# Substitutions in a minibinder against an Rrf2 family regulator

The target is an Rrf2 family transcriptional regulator from an unclassified Spirochaetota bacterium, possibly just one domain of it: MHMSTRGRYGVRLMVALALNYGNGTTLLRDVSRREGISEKYLGQIVIPLKNAGLILSQRGSRGGYALARPPEELTVKDVVEAIEGKIAAVLCVHDPEACARATSCVATQVWKQLSADIERSLSSFTLSGLASQARELAASDPDYQI

The starting design is a minibinder of 74 residues: REFTEKQRDHGRFLAEHLLSRKQPPTKKDVEGFARFLKDFGPDQLYRKFRSLLEKAKSAADYEAALREILREIQ

The target site includes Tyr21 and the loop running from it to Thr25, a strand carrying Leu56, Ser57 and Gln58, and a charged edge around Arg62, Arg69 and Glu72. The binder's first helix lies along the loop and strand, while its second meets Tyr21, Gly22 and the stretch from Arg69 to Glu72.

Every structure and every effect on binding described here comes from computation, not experiment. Each mutant is built on and compared with the reference, the best design so far, which is initially the starting design. Substituted residues always belong to the binder.

## Lysine 27 to glutamate, lysine 28 to arginine

In the second helix, Lys27 has no steady target contact, and Lys28 rests against the target's Arg69 despite their like charges. This form of the binder is predicted to grip the target more tightly, and it becomes the reference. Arg28 also rests against Arg69 and Glu27 stays out of contact, so the contacts do not explain the gain.

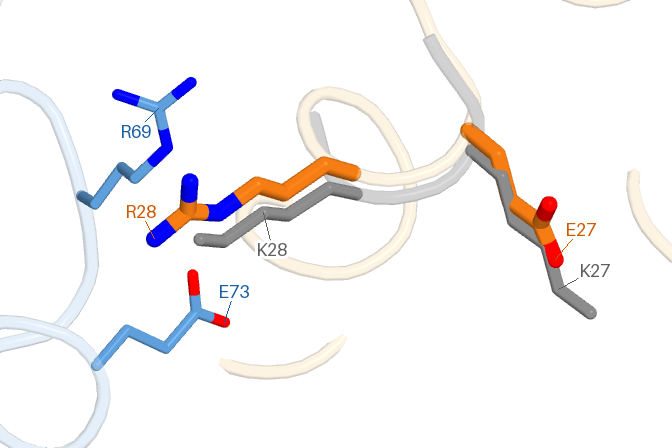
Lysine 28 to arginine and lysine 27 to glutamate near target Arg69 and Glu73, with old side chains gray, new ones orange and target residues blue. Each close-up shows one of several predicted models, with close polar atoms joined by dashes; some don't hold up in repeat predictions, and the text doesn't count them.

## Histidine 10 to asparagine, phenylalanine 40 to valine

His10, in the first helix, hydrogen-bonds to the target backbone from Gly22 to Gly24. Both it and Phe40, in the second helix, lie against target Tyr21 and Gly22. When these substitutions are introduced, the predicted complex is much weaker. No reliable pose emerges, perhaps because the smaller side chains cannot cover the loop.

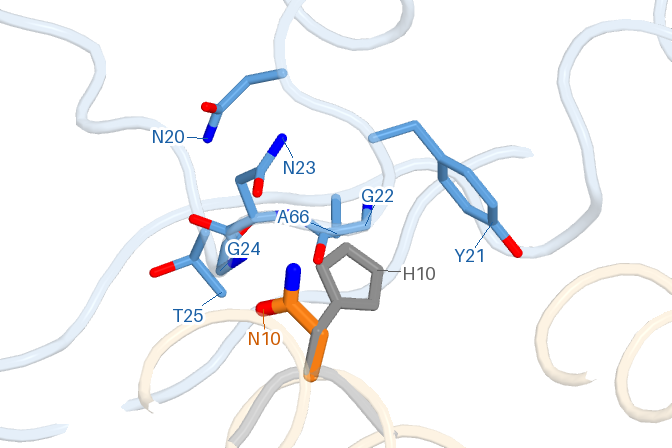
Histidine 10 to asparagine, overlaid on the earlier pose, beside target Tyr21 to Gly24.

## Phenylalanine 13 to tyrosine, arginine 35 to leucine, phenylalanine 40 to methionine

Phe13, in the first helix, covers target Thr25 and Leu56 to Gln58. In the second, Arg35 touches target Pro70 and Glu72, and Phe40 touches Tyr21 and Gly22. The change badly hurts predicted binding. The binder's placement becomes uncertain, and no single substitution can be blamed.

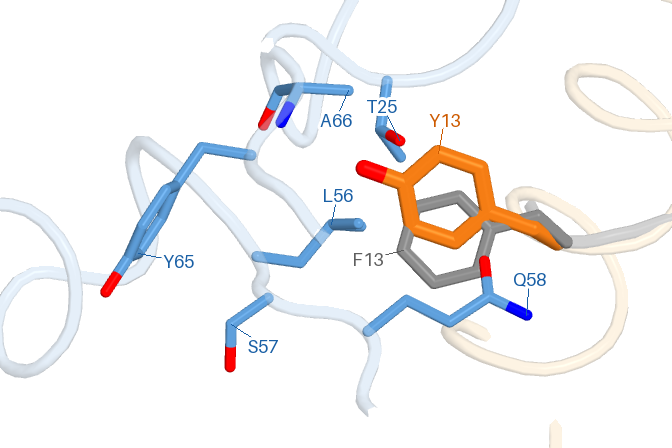
Phenylalanine 13 to tyrosine beside target Thr25 and Leu56 to Gln58.

## Phenylalanine 13 to histidine, leucine 14 to glutamine

Next to Phe13 and its strand contacts, Leu14 grazes target Tyr21, Leu56 and Leu67. This form is predicted to grip far less tightly. It has no dependable pose; making both residues polar probably spoils a hydrophobic face of the helix.

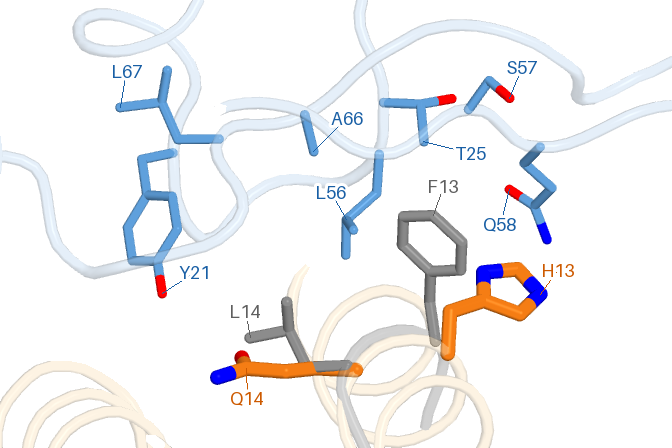
Phenylalanine 13 to histidine and leucine 14 to glutamine, overlaid on the earlier pose, near target Tyr21, Leu56 and Leu67.

## Phenylalanine 40 to glutamate

Phe40 lies against target Tyr21 and Gly22. With glutamate introduced, the modelled complex is much weaker. Glu40 keeps Gly22 but loses Tyr21, suggesting that a charged group, which is costly to take out of water, makes a poor substitute for a ring here.

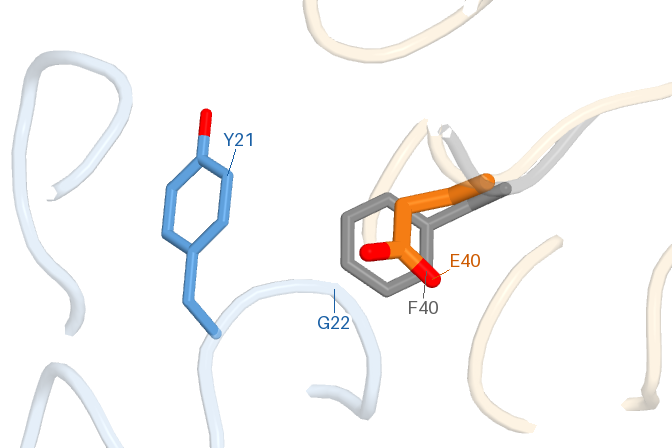
Phenylalanine 40 to glutamate beside target Tyr21 and Gly22.

## Phenylalanine 13 to tyrosine, arginine 28 to tyrosine, phenylalanine 36 to tryptophan

Phe13 covers the target strand, Arg28 meets target Arg69, and Phe36, in the second helix, touches target Tyr21 and Gly22. The change is expected to hurt binding severely. The model cannot place this mutant with confidence; the bulkier rings at 13 and 36 may crowd the interface.

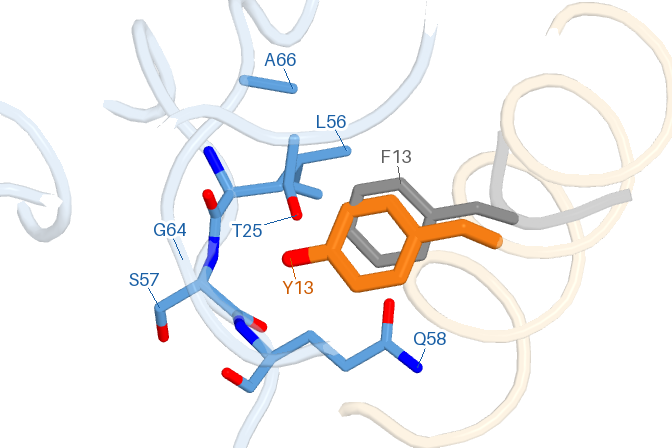
Phenylalanine 13 to tyrosine beside target Thr25, Leu56 and Gln58.

## Aspartate 9 to asparagine, arginine 35 to tyrosine

Asp9, in the first helix, forms a salt bridge with target Arg62, and Arg35 lies along target Pro70 and Glu72. This form is predicted to grip less tightly. Asn9 only brushes Arg62 and Tyr35 keeps just Pro70, although Phe13 picks up target Ala66. Removing charges that complement the target is a plausible cause.

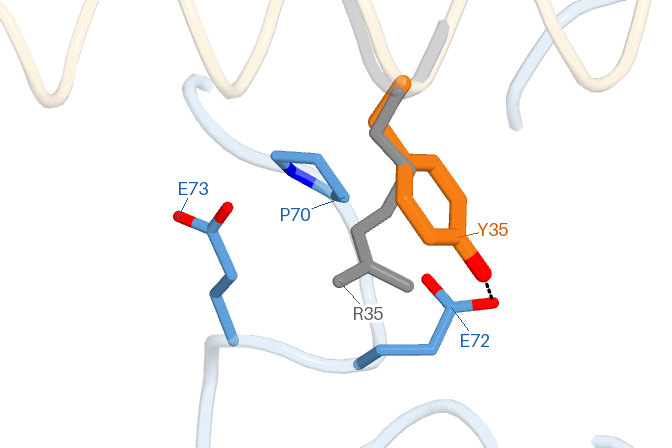
Arginine 35 to tyrosine near target Pro70, Glu72 and Glu73.

## Aspartate 9 to serine, phenylalanine 36 to tyrosine

Asp9 pairs with target Arg62, while Phe36 meets target Tyr21 and Gly22. When both are replaced, the computed complex is much weaker. Ser9 makes no lasting contact, and Tyr36 keeps the old ring's partners. The lost salt bridge, a poorly accommodated hydroxyl or both could be responsible.

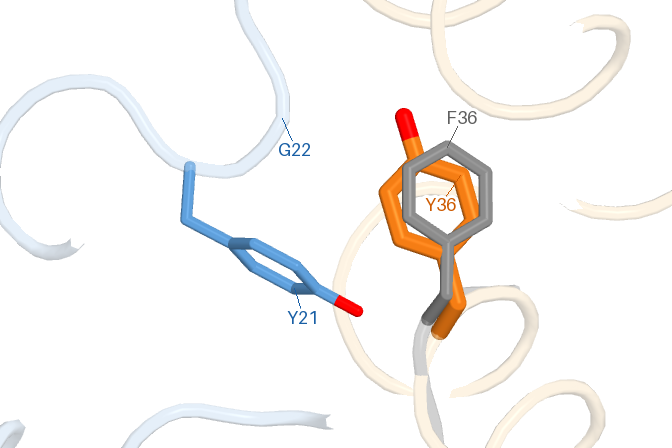
Phenylalanine 36 to tyrosine beside target Tyr21 and Gly22.

## Glutamine 7 to aspartate, phenylalanine 13 to tyrosine

In the first helix, Gln7 skims target Gly22 and Asn23, and Phe13 sits on Thr25 and the strand. The change sharply reduces predicted binding. The pose is unresolved, as in the earlier Tyr13 mutants. That casts suspicion on the added hydroxyl, although Tyr13 always has other substitutions alongside it.

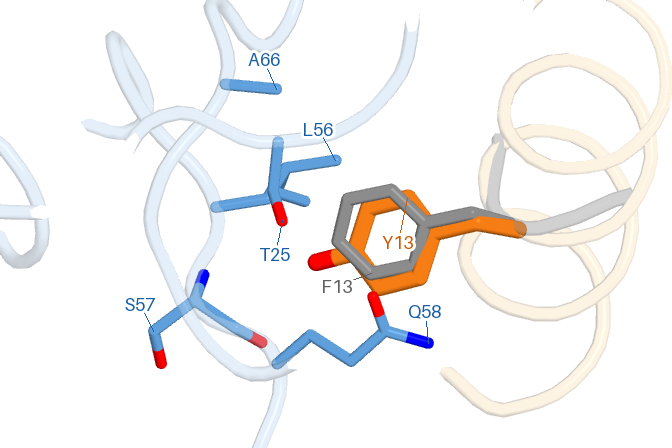
Phenylalanine 13 to tyrosine, overlaid on the earlier pose, beside target Thr25 and Leu56 to Gln58.

## Histidine 10 to glutamine

His10 both hydrogen-bonds to the target loop and rests against Tyr21, Gly22 and Gly24. The glutamine form is predicted to grip far less tightly. Gln10 preserves the hydrogen bonds but loses Tyr21, and Phe36 loses target Gly22. New links from binder Glu5 to target Arg62 and from binder Gln7 to the Gly22 backbone do not compensate. Histidine's flat ring therefore seems to supply a fit that hydrogen bonding alone cannot.

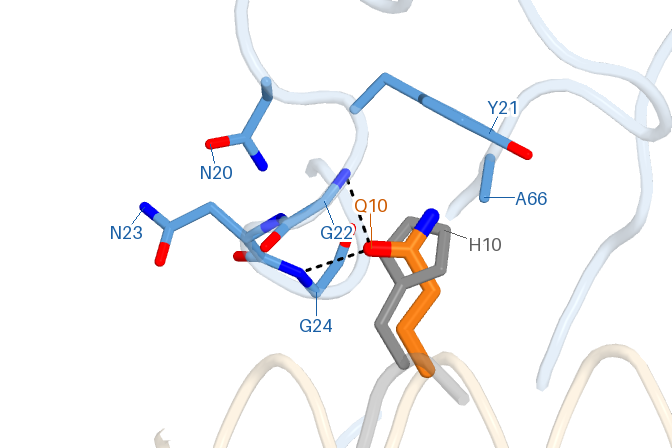
Histidine 10 to glutamine beside target Tyr21 to Gly24.

## Histidine 17 to tyrosine, arginine 35 to phenylalanine, phenylalanine 40 to proline

His17, in the first helix, touches target Leu56; Arg35 touches Pro70 and Glu72, and Phe40 touches Tyr21 and Gly22. With these substitutions introduced, the predicted complex is much weaker. Tyr17 adds target Ala68 and Phe35 keeps arginine's partners, but Pro40 loses Tyr21. That loss, or proline's tendency to distort a helix, may outweigh the added contact.

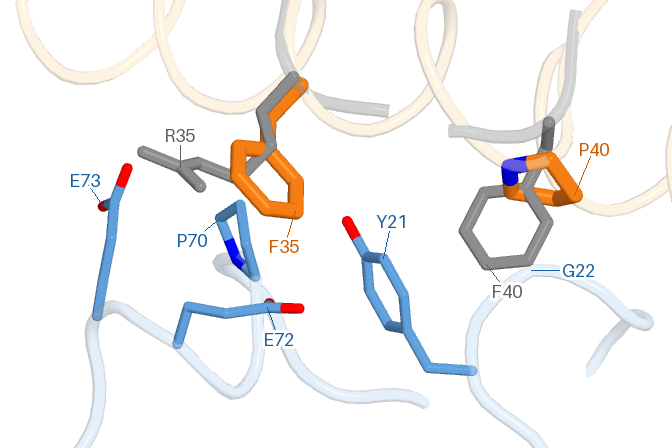
Arginine 35 to phenylalanine and phenylalanine 40 to proline near target Tyr21, Gly22, Pro70 and Glu72.

## Arginine 35 to methionine, phenylalanine 36 to leucine, phenylalanine 40 to methionine

Arg35 meets target Pro70 and Glu72, while both phenylalanines meet Tyr21 and Gly22. The change greatly hurts modelled binding. No trustworthy pose results, hinting that hydrophobic chains may not replace the shape of the rings.

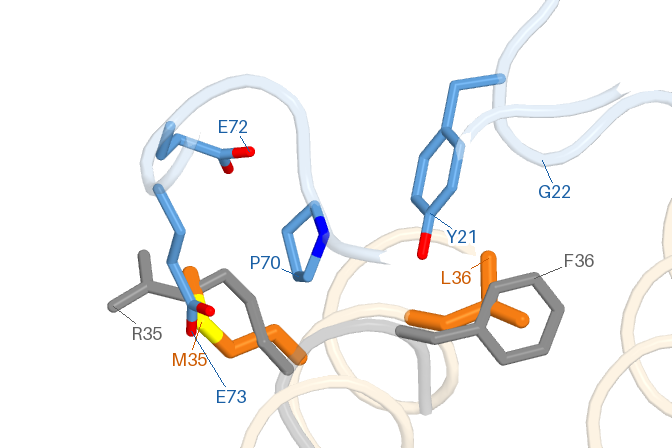
Arginine 35 to methionine and phenylalanine 36 to leucine near target Tyr21, Gly22, Pro70 and Glu72.

## Phenylalanine 40 to leucine

Phe40 sits against target Tyr21 and Gly22. The leucine form is predicted to grip less tightly. Leu40 only grazes those residues, His10 loses its hydrogen bond to target Asn23, and Phe36 loses Gly22. Leucine costs less than glutamate, suggesting that hydrophobicity helps here but a broad ring fits better.

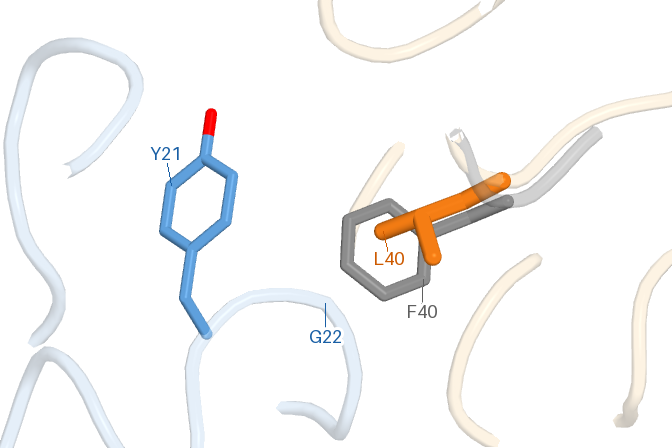
Phenylalanine 40 to leucine beside target Tyr21 and Gly22.

## Aspartate 9 to proline

Asp9 makes the salt bridge to target Arg62. When proline is introduced, the computed complex is weaker. Pro9 hardly reaches Arg62. The missing charge is a likely cause, consistent with the Asn9 and Ser9 mutants, though proline may also strain the helix.

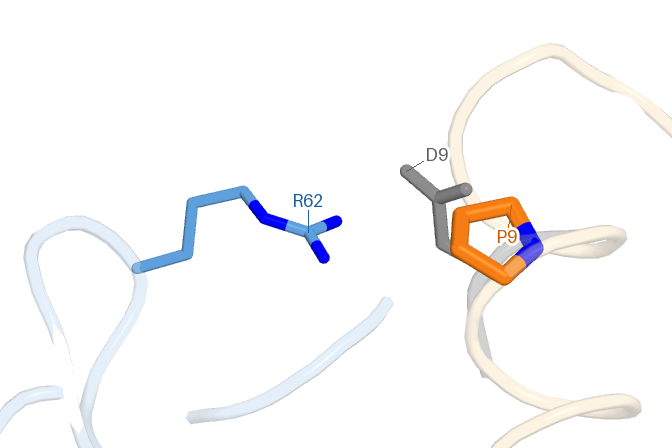
Aspartate 9 to proline near target Arg62.

## Lysine 6 to glutamine, glutamine 7 to lysine, phenylalanine 40 to tyrosine

Lys6, in the first helix, leans on target Asn23, Gln7 skims Gly22 and Asn23, and Phe40 meets Tyr21 and Gly22. The change is predicted to hurt binding greatly. The binder finds no clear position, and since all these residues face the same loop, any could contribute.

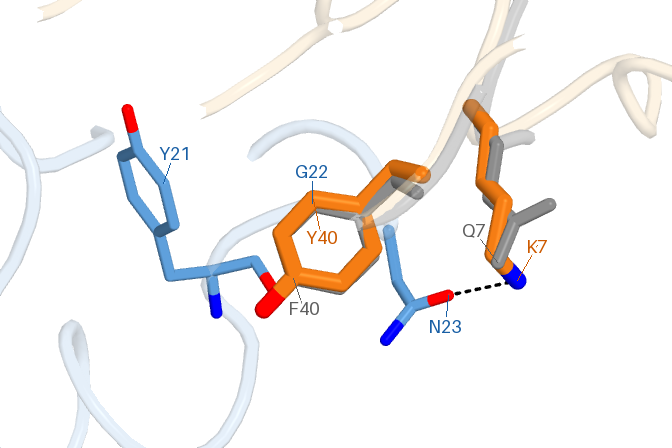
Phenylalanine 40 to tyrosine and glutamine 7 to lysine near target Tyr21 to Asn23.

## Lysine 6 to glutamine, arginine 35 to tyrosine

Lys6 touches target Asn23, and Arg35 touches target Pro70 and Glu72. This form is expected to grip far less tightly. Its pose is uncertain. An earlier Tyr35 mutant keeps a defined pose, so Gln6 may add to the damage, but neither substitution is isolated.

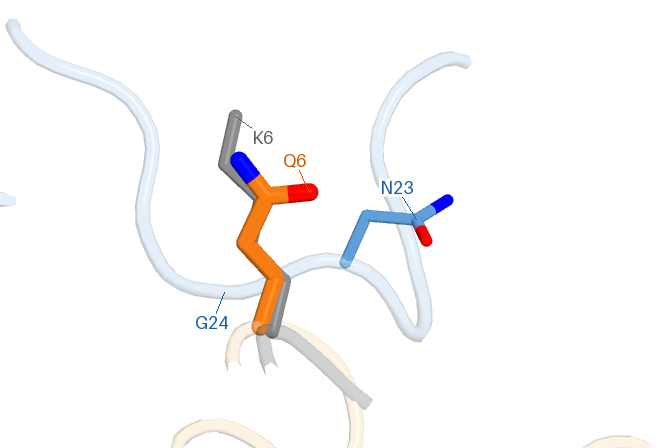
Lysine 6 to glutamine beside target Asn23 and Gly24.

## Histidine 17 to alanine

His17 rests against target Leu56. When alanine is introduced, the predicted complex is tighter, and this mutant becomes the reference. Ala17 touches both Leu56 and Gln58, and Phe13 extends to target Gly64, Tyr65 and Ala66. The gain comes even though His10 loses its hydrogen bond to target Asn23 and Phe36 loses Gly22. A small, helix-favoring residue probably lets the first helix settle closer to the strand.

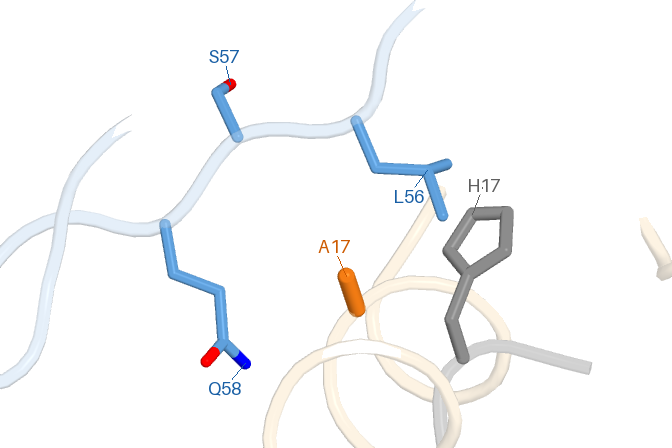
Histidine 17 to alanine beside target Leu56 to Gln58.

## Leucine 19 to alanine, glutamine 23 to methionine, proline 42 to phenylalanine

Leu19 is in the first helix, Gln23 and Pro42 are in loops, and none touches the target steadily. The change helps predicted binding, making this mutant the reference. Met23 now reaches target Asn51 and Gly53, while Ala19 and Phe42 stay out of contact and Phe13 gives up Gly64 and Tyr65. Methionine's flexible, nonpolar chain may usefully widen the interface, but its share of the gain cannot be separated.

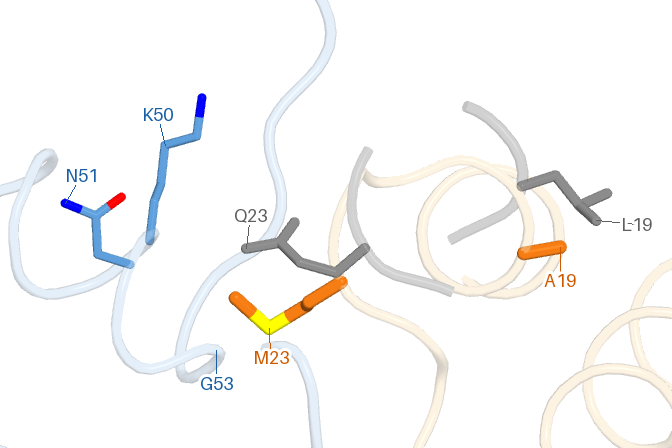
Glutamine 23 to methionine and leucine 19 to alanine near target Lys50, Asn51 and Gly53.

## Phenylalanine 3 to glutamine, lysine 6 to asparagine, phenylalanine 13 to leucine

In the first helix, Phe3 has no steady target contact, Lys6 touches target Asn23, and Phe13 spans Thr25, Leu56 to Gln58, and Ala66. This form is predicted to grip less tightly. Gln3 stays clear and Asn6 keeps Asn23, but Leu13 retains only Thr25 and Gln58. Reduced coverage of the strand is the likeliest explanation.

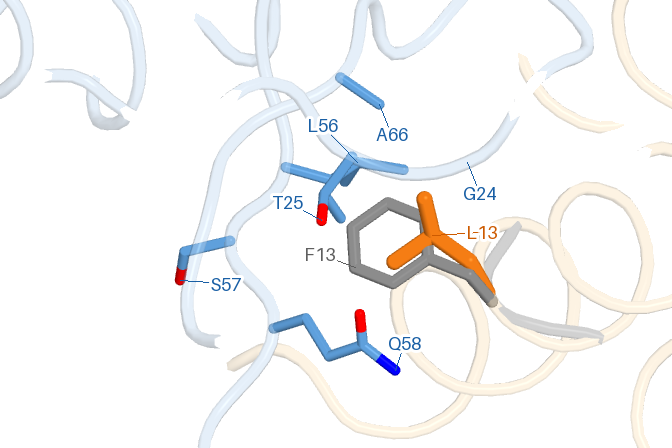
Phenylalanine 13 to leucine beside target Thr25, Leu56 to Gln58, and Ala66.

## The final design

The best design overall carries Ala17, Ala19, Met23, Glu27, Arg28 and Phe42. It is predicted to bind far better than the starting design, with a confidently modelled interface.

Its sequence is: REFTEKQRDHGRFLAEALASRKMPPTERDVEGFARFLKDFGFDQLYRKFRSLLEKAKSAADYEAALREILREIQ

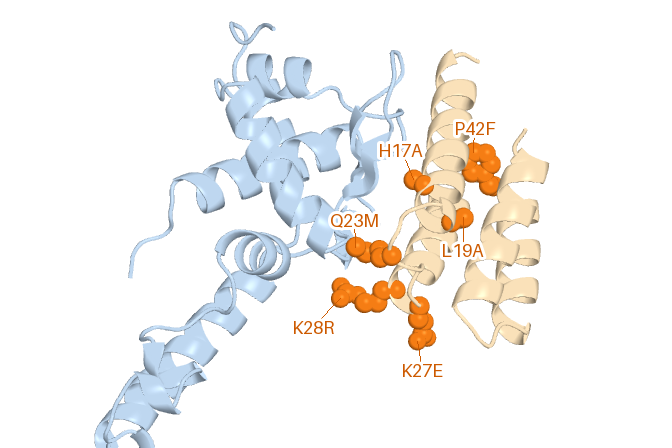
The final complex, with the target pale blue, the binder pale orange and side chains that differ from the start as orange spheres.

## What the target wants from a binder

The predictions favor rings around the target's Tyr21 loop. Single substitutions support histidine at binder position 10, which combines packing with backbone hydrogen bonds, and phenylalanine at 40. Phenylalanines at 36, against Tyr21, and at 13, across the strand, also look preferable, though that evidence comes from combined substitutions.

Near target Leu56, the predictions favor a small residue at binder position 17, with binder Leu18 and Arg21 also making contact. Methionine at 23 extends the interface to target Asn51 and Gly53.

At the edges, the favored design keeps binder Lys6 against target Asn23, Arg28 and Asp29 at target Arg69, and Arg35 against target Pro70 and Glu72 with a salt bridge to Glu73. Asp9 seems worth retaining, although its bridge to target Arg62 is not seen in the final model.

The predictions disfavor replacing the rings with polar or aliphatic chains, and mutants that enlarge the interface phenylalanines to tyrosine or tryptophan also fare poorly, as do those with proline in a contacting helix.